Interface edits in a nanobody designed against a Mesorhizobium DUF982 protein

A leucine on a helix, surrounded by small, nonpolar and charged side chains, marked the site addressed in this work. The target was a DUF982 domain-containing protein from an unclassified Mesorhizobium, possibly represented by a single domain, and the binder was a 122-residue nanobody. All structures and effects on binding were computed, and none was measured. Residues were numbered sequentially along each chain, without an antibody numbering scheme.

Target sequence: MEGDVRHNISDVQAAREQLVQWTKRGPKWYLAAGACLASIDGKLPPHVARRAFIEAGIEEGTLLYDPEG

Starting nanobody: QVQLAESGGGLVQAGGSLRLSCAASGRTSNLFFMGWFRQAPGKERDFVAGIGLETGSPYYADSVKGRFTITRDNYKNTLYLQMDSLKPEDTAVYYCKGVLLNRELLTTDDVWGQGTLVTVSS

Modelled complex:
Amino acid sequence: MEGDVRHNISDVQAAREQLVQWTKRGPKWYLAAGACLASIDGKLPPHVARRAFIEAGIEEGTLLYDPEG
Amino acid sequence: QVQLAESGGGLVQAGGSLRLSCAASGRTSNLFFMGWFRQAPGKERDFVAGIGLETGSPYYADSVKGRFTITRDNYKNTLYLQMDSLKPEDTAVYYCKGVLLNRELLTTDDVWGQGTLVTVSS
Repeated sequence: MEGDVRHNISDVQAAREQLVQWTKRGPKWYLAAGACLASIDGKLPPHVARRAFIEAGIEEGTLLYDPEG
Repeated sequence: QVQLAESGGGLVQAGGSLRLSCAASGRTSNLFFMGWFRQAPGKERDFVAGIGLETGSPYYADSVKGRFTITRDNYKNTLYLQMDSLKPEDTAVYYCKGVLLNRELLTTDDVWGQGTLVTVSS
């Protein structure tokens, strides 16, 4: 679990950096942004942020498929 | 401020079902996510399920996928957790959690309910 926590926080920071570049910013974008911030603050688990990021990417058009799906 | 009120806990035999409710009230405009966490004796609070309030997107811990269903009633600002196929390892105090986002300051906050006990006997 120790490596998962550090790895998951790093993934969430990378997701946050990509979200800032996106332009559509619909409801899934806001959920992903909020979930990333909350995950960094220890208020939500990182996998929620990761799922929300994938959904925001589909909404933006940068992901065509759910890679975990 | 936001207040959360849980109900629906109780004692049930393995294989049975329960439905938990969490009603949110007060200043809910910044509330963007609601969910359930659970704490078994001697353990930390673990995420169970949650929902993005604007999107309706549900999220589940792997341990409950296919058995638990999270839904909400927008009319009453109420979150529900339908718990089916319950196992003894689901025994815990279940806490409703709300997460708030201030979109101008990019800050988050959280609020917890008082908890409702679920006991699953074998």

Each candidate was made from the best design available at that point, termed the parent sequence. Candidate 1 combined F to L at position 33, Y to T at 59, R to L at 103 and T to V at 108. Binder F33 had rested on target L44 and V48, Y59 on target L31, V48 and R51, and R103 on target Y30. Binder T108 had contacted target L37 and A38 and hydrogen-bonded to K43. After these edits, the binder was predicted to hold the target far more loosely than the parent sequence did. No reliable pose emerged, and the loss of two aromatic rings was one possible cause.

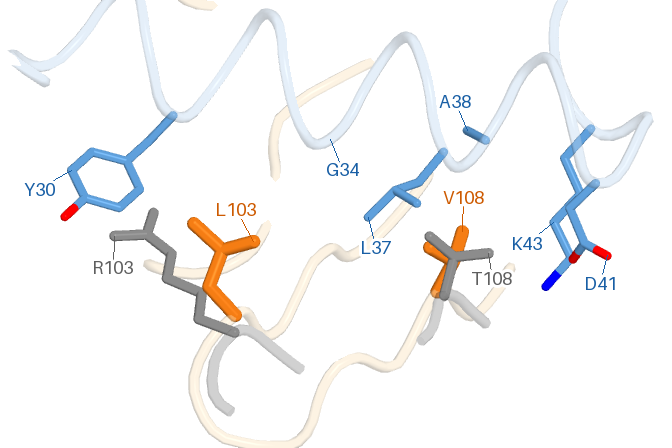
Binder edits T to V at 108 and R to L at 103, with old side chains in gray, new ones in orange, and target residues including Y30, L37, A38 and K43 in blue. Throughout, dashed lines are the polar contacts of just the one model drawn; only those that persist from model to model count as bonds in the text.

Candidate 2 carried S to F at position 29, G to S at 52, R to K at 103 and D to E at 110. Binder S29 had lacked a steady partner, G52 had grazed target L31, and R103 and D110 had met target Y30 and K43, respectively. The candidate was classed as lowering predicted affinity. Binder S52 settled against target L31 and E110 kept the contact with K43, but K103 scarcely reached target Y30, and binder E54 left target P27. These losses may have outweighed the gain.

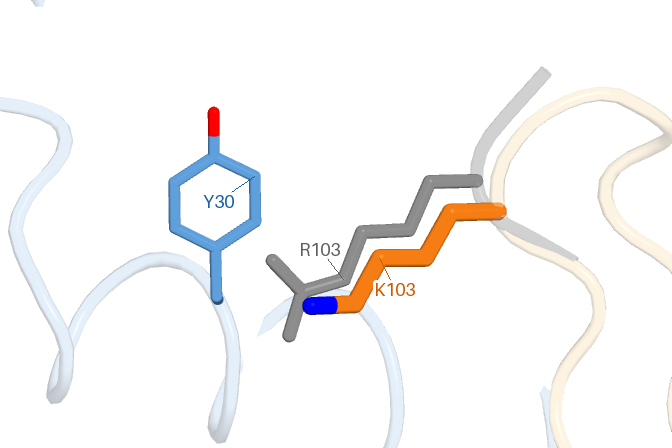
Binder edit R to K at 103 beside target Y30.

Candidate 3 changed E to G at position 54, in CDR2, where the glutamate had lain against target P27. Introduced into the binder, the edit left computed affinity about the same, and it was not retained. Glycine only brushed the proline, suggesting that this contact contributed little.

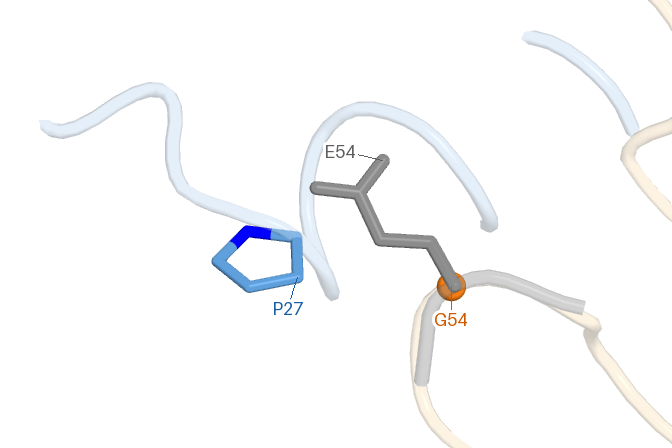
Binder edit E to G at 54 beside target P27.

Candidate 4 combined F to L at position 33, S to N at 57, L to I at 101 and D to F at 110. Binder F33 had covered target L44 and V48, S57 had hydrogen-bonded to target E55, and L101 and D110 had touched target G34 and K43, respectively. The modelled hold on the target was much looser than that of the parent sequence. The binder could not be placed with confidence, and no single edit could be blamed.

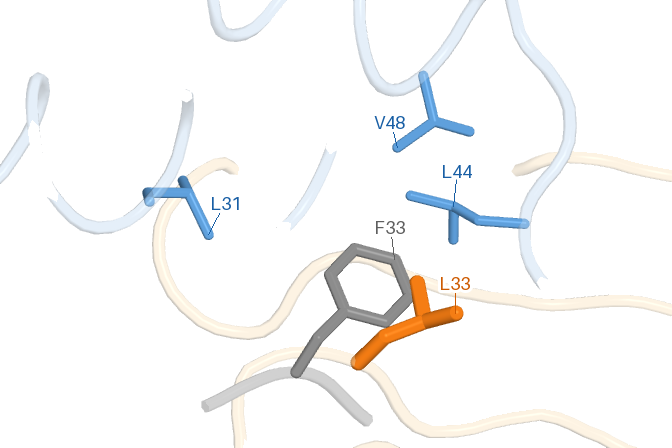
Binder edit F to L at 33 with target L31, L44 and V48.

Candidate 5 carried F to N at position 32, Y to S at 59, R to I at 103 and L to V at 106. The original residues had met, in order, the target's L31/G34/A35 patch, its L31/V48/R51 patch, Y30 and, marginally, L37. The prediction marked this candidate as strongly affinity-lowering. It had no dependable pose, perhaps because small polar groups replaced both rings flanking target L31.

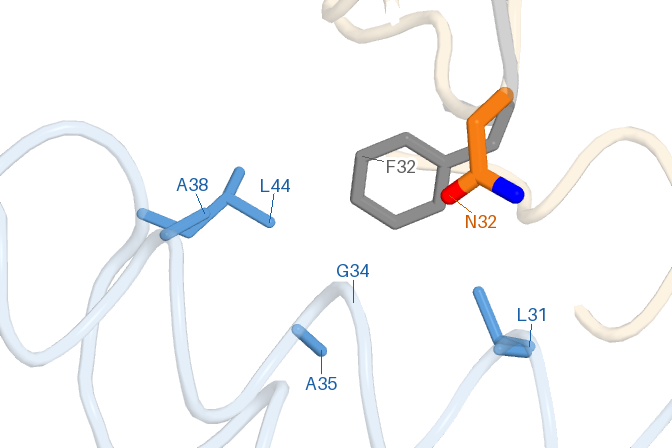
Binder edit F to N at 32, overlaid on the parent pose, with target L31, G34 and A35.

Candidate 6 changed Y to W at position 59, the CDR2 residue lying across target L31, V48 and R51. The edit improved predicted affinity, and this candidate became the parent sequence. Tryptophan kept those partners and reached target A52. The backbone of binder P58 also gained a hydrogen bond to target R51, although binder F47 lost contact with target V48. The larger ring probably covered this mostly nonpolar surface more fully.

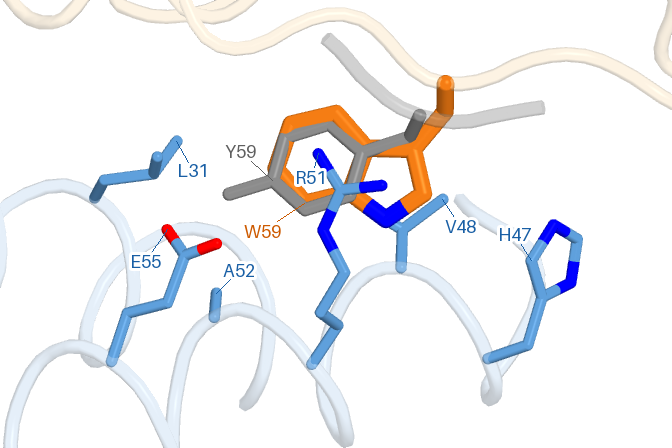
Binder edit Y to W at 59 with target L31, V48, R51 and A52.

Candidate 7 changed L to N at position 106, a CDR3 residue that had only skimmed target L37. After the edit, the binder was expected to hold on far more loosely than the parent sequence. Asparagine lightly touched target R16 and L37, and binder S57 gained a hydrogen bond to target K28. These contacts did not explain the decline.

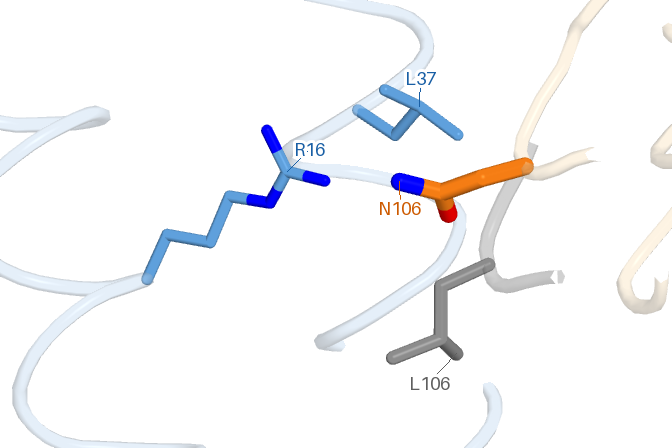
Binder edit L to N at 106 with target R16 and L37.

Candidate 8 combined G to L at position 52, E to Q at 54, W to Y at 59 and D to E at 110. Binder G52 had grazed target L31, W59 had spanned target L31, V48, R51 and A52, and the two acids had met target P27 and K43. The combination was computed to be strongly affinity-lowering. Binder L52 now lay on target L31 and A52, which Y59 did not reach, and Q54 hydrogen-bonded to the backbone of target P27. Binder T55 lost target P27 and K28, and binder F33 lost target V48. The added bulk at 52 may have displaced its neighbours.

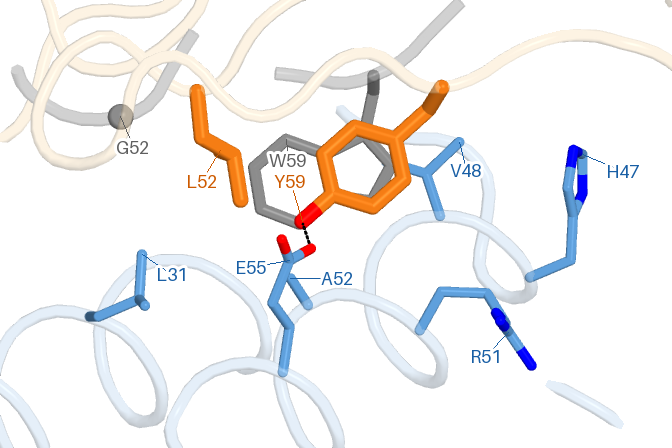
Binder edits W to Y at 59 and G to L at 52 with target L31, V48, R51 and A52.

Candidate 9 changed T to N at position 108. In this parent sequence, the threonine sat against target L37 and A38 and hydrogen-bonded to D41. The edit severely compromised predicted affinity. Asparagine formed hydrogen bonds to target D41 and K43 but left L37 and A38. Polar bonds, which compete with water, were probably a poor exchange for that nonpolar contact.

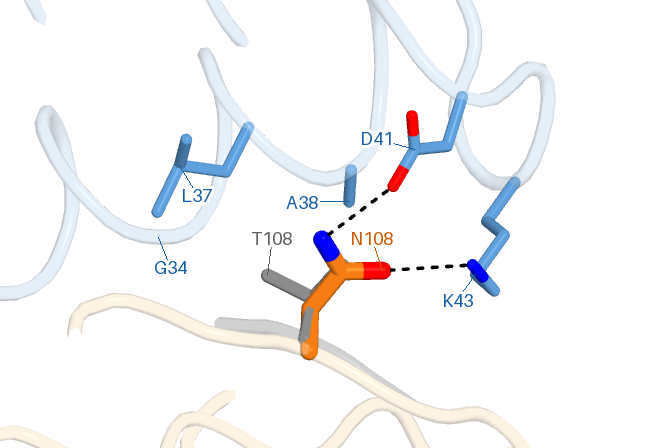
Binder edit T to N at 108 with target L37, A38, D41 and K43.

Candidate 10 carried S to I at position 57, P to T at 58, L to Y at 101 and L to N at 106. Binder S57 had only brushed target L31, R51 and E55, and the P58 backbone had bonded to target R51. Binder L101 had covered target G34, and L106 had skimmed target L37. With these edits, the binder was predicted to hold on more tightly, and all four passed into the parent sequence. Binder I57 lay against target K28, L31 and E55, T58 kept the backbone bond, and Y101 covered target A33 as well as G34. Broader packing at 57 and 101 was a plausible cause, but neither edit was tested alone. Binder N106 made the same faint contacts as in candidate 7, so its earlier cost was either offset or absent here.

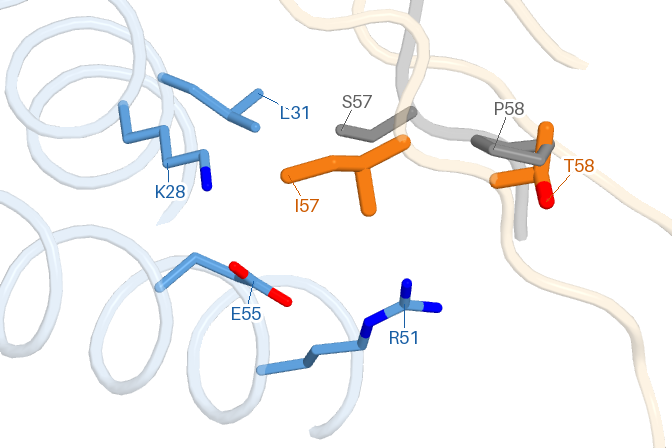
Binder edits S to I at 57 and P to T at 58 with target K28, L31, R51 and E55.

Candidate 11 combined F to M at position 33, I to R at 57, V to M at 99 and T to L at 107. Binder F33 had contacted target L44 and V48, I57 target K28, L31 and E55, and V99 target L44, while T107 had grazed target L37. The candidate was classed as sharply lowering modelled affinity. Its pose was unresolved, possibly because both binder residues on target L44 were altered, or because arginine was placed near the positive target K28 and R51.

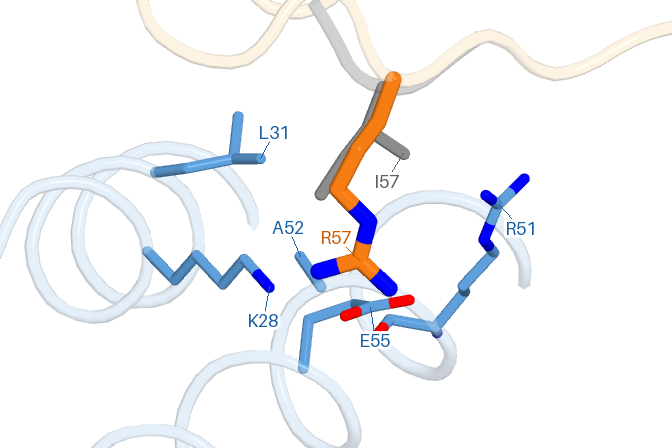
Binder edit I to R at 57, overlaid on the parent pose, with target K28, L31, R51 and E55.

Candidate 12 changed W to Y at position 59, where the indole lay over target L31, V48 and R51. This reversion greatly compromised computed affinity. No reliable pose remained, which supported the inference from candidate 6 that the larger ring suited this patch.

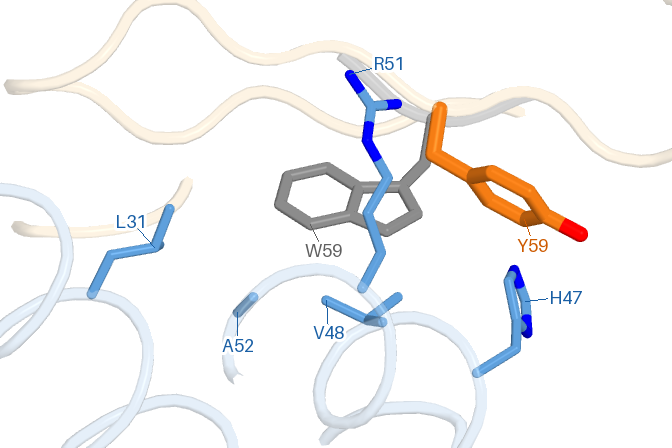
Binder edit W to Y at 59, overlaid on the parent pose, with target L31, V48 and R51.

Candidate 13 changed K to W at position 97, where the lysine had hydrogen-bonded to the backbone of target K43. The predicted hold was far looser than that of the parent sequence. The binder's placement was uncertain, but a rigid indole was unlikely to reproduce a bond made by a long, flexible amine.

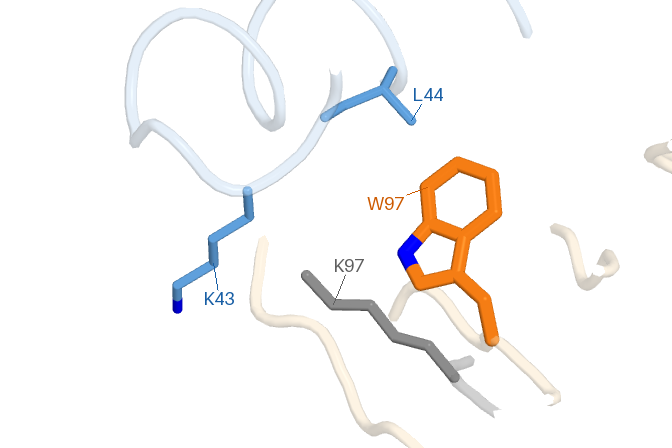
Binder edit K to W at 97 with target K43 and L44.

Candidate 14 carried I to S at position 57, W to Y at 59, R to K at 103 and D to S at 109. Binder I57 and W59 had shared target L31 among their partners, R103 had met target Y30, and D109 had grazed target K43. The set was predicted to be affinity-lowering. Binder S57 and Y59 largely gave up target L31, a likely cost, while binder F32 and Y101 joined K103 on target Y30. Those gains may have made the decline milder than in candidate 12.

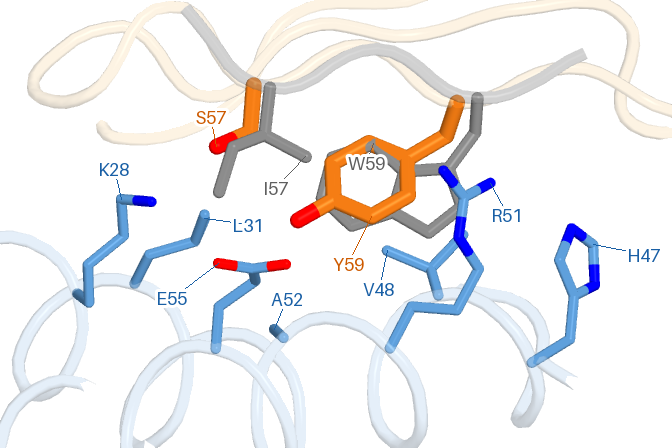
Binder edits W to Y at 59 and I to S at 57 with target K28, L31, V48 and R51.

Candidate 15 changed V to R at position 99, which had rested on L44 in a target loop. Introduced into the binder, the edit heavily compromised expected affinity. No trustworthy pose was found, and a long, charged side chain probably fitted poorly against the leucine.

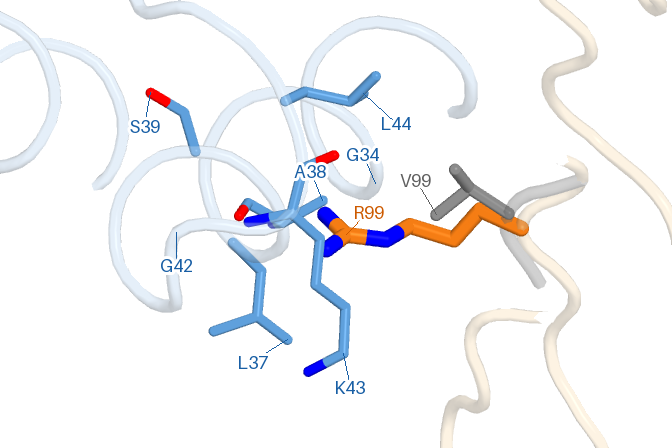
Binder edit V to R at 99, overlaid on the parent pose, with target A38, K43 and L44.

Candidate 16 changed F to S at position 32, the CDR1 ring lying on target L31, G34 and A35. Afterwards, the modelled binder held on much more loosely than the parent sequence. Serine scarcely reached target L31, the pose shifted, and binder I57 also lost that leucine. The target's small glycine and alanine apparently left a hollow that phenylalanine could fill and serine could not.

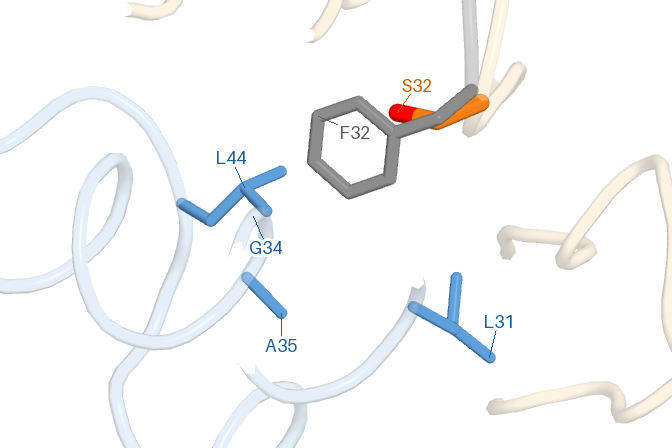
Binder edit F to S at 32 with target L31, G34 and A35.

Candidate 17 changed V to T at position 99, again opposite target L44. The prediction marked it as strongly affinity-lowering, and no pose could be assigned with confidence. Threonine resembles valine in shape but has a hydroxyl in place of a methyl, so this result and candidate 15 together suggested a need for nonpolar character.

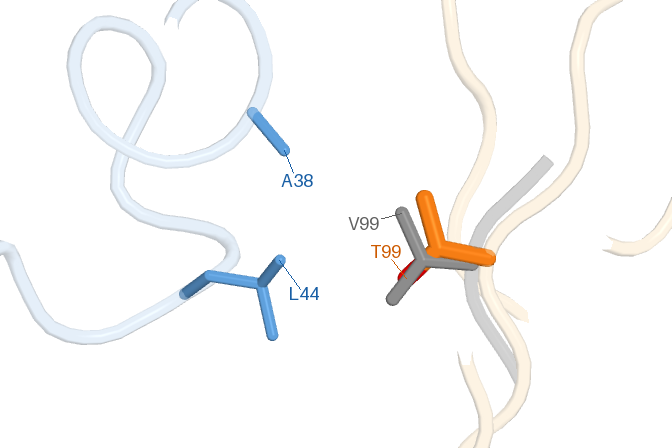
Binder edit V to T at 99, overlaid on the parent pose, with target A38 and L44.

Candidate 18 combined F to Y at position 33, G to Q at 52, I to D at 57 and T to E at 107. Binder F33 had covered target L44 and V48, and I57 target K28, L31 and E55, while G52 and T107 had skimmed target L31 and L37, respectively. Together, the edits severely compromised predicted affinity. The pose was undetermined. Polar groups on nonpolar patches and an acid near target E55 were both possible causes.

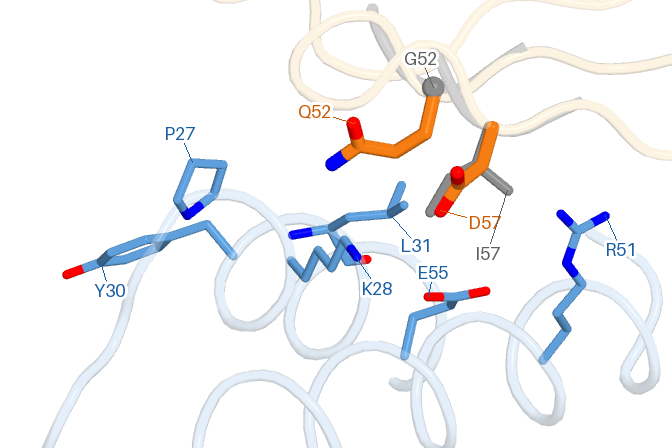
Binder edits I to D at 57 and G to Q at 52, overlaid on the parent pose, with target K28, L31, R51 and E55.

The best design overall was candidate 10, which differed from the start by I57, T58, W59, Y101 and N106. Its predicted binding was far better than that of the starting nanobody, although the interface was modelled with only moderate confidence.

Final nanobody: QVQLAESGGGLVQAGGSLRLSCAASGRTSNLFFMGWFRQAPGKERDFVAGIGLETGITWYADSVKGRFTITRDNYKNTLYLQMDSLKPEDTAVYYCKGVLYNRELNTTDDVWGQGTLVTVSS

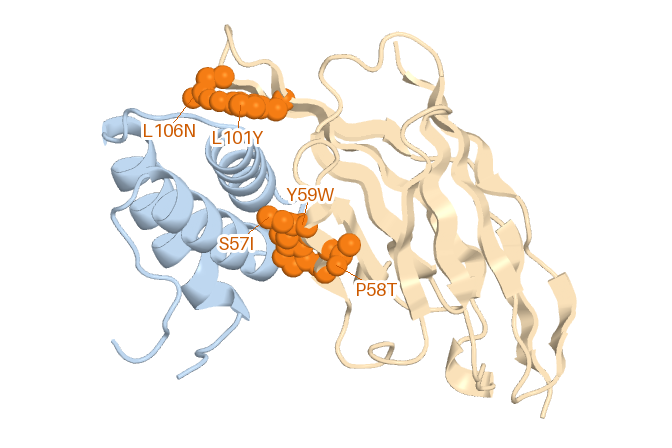
The whole final complex, with the target in pale blue, the binder in pale orange and the side chains that differ from the start as orange spheres.

Overall, the predictions favored a binder that surrounded target L31 with large nonpolar side chains: phenylalanine at 32 over target G34 and A35, and tryptophan at 59 across target V48 and R51. Isoleucine at 57 and tyrosine at 101 extended this packing, although their support came only from combined edits, as did that for phenylalanine at 33. Around the target loop containing K43 and L44, the predictions favored nonpolar valine at binder position 99, lysine at 97 to bond with the target backbone, and threonine at 108 against nearby target L37 and A38. The side chain at binder position 54 appeared dispensable. The predictions disfavored smaller side chains at 32 or 59, polar ones at 99, tryptophan at 97 and asparagine at 108 or, on its own, at 106. Less certainly, they also argued against added bulk at 52 and a charge of either sign at 57.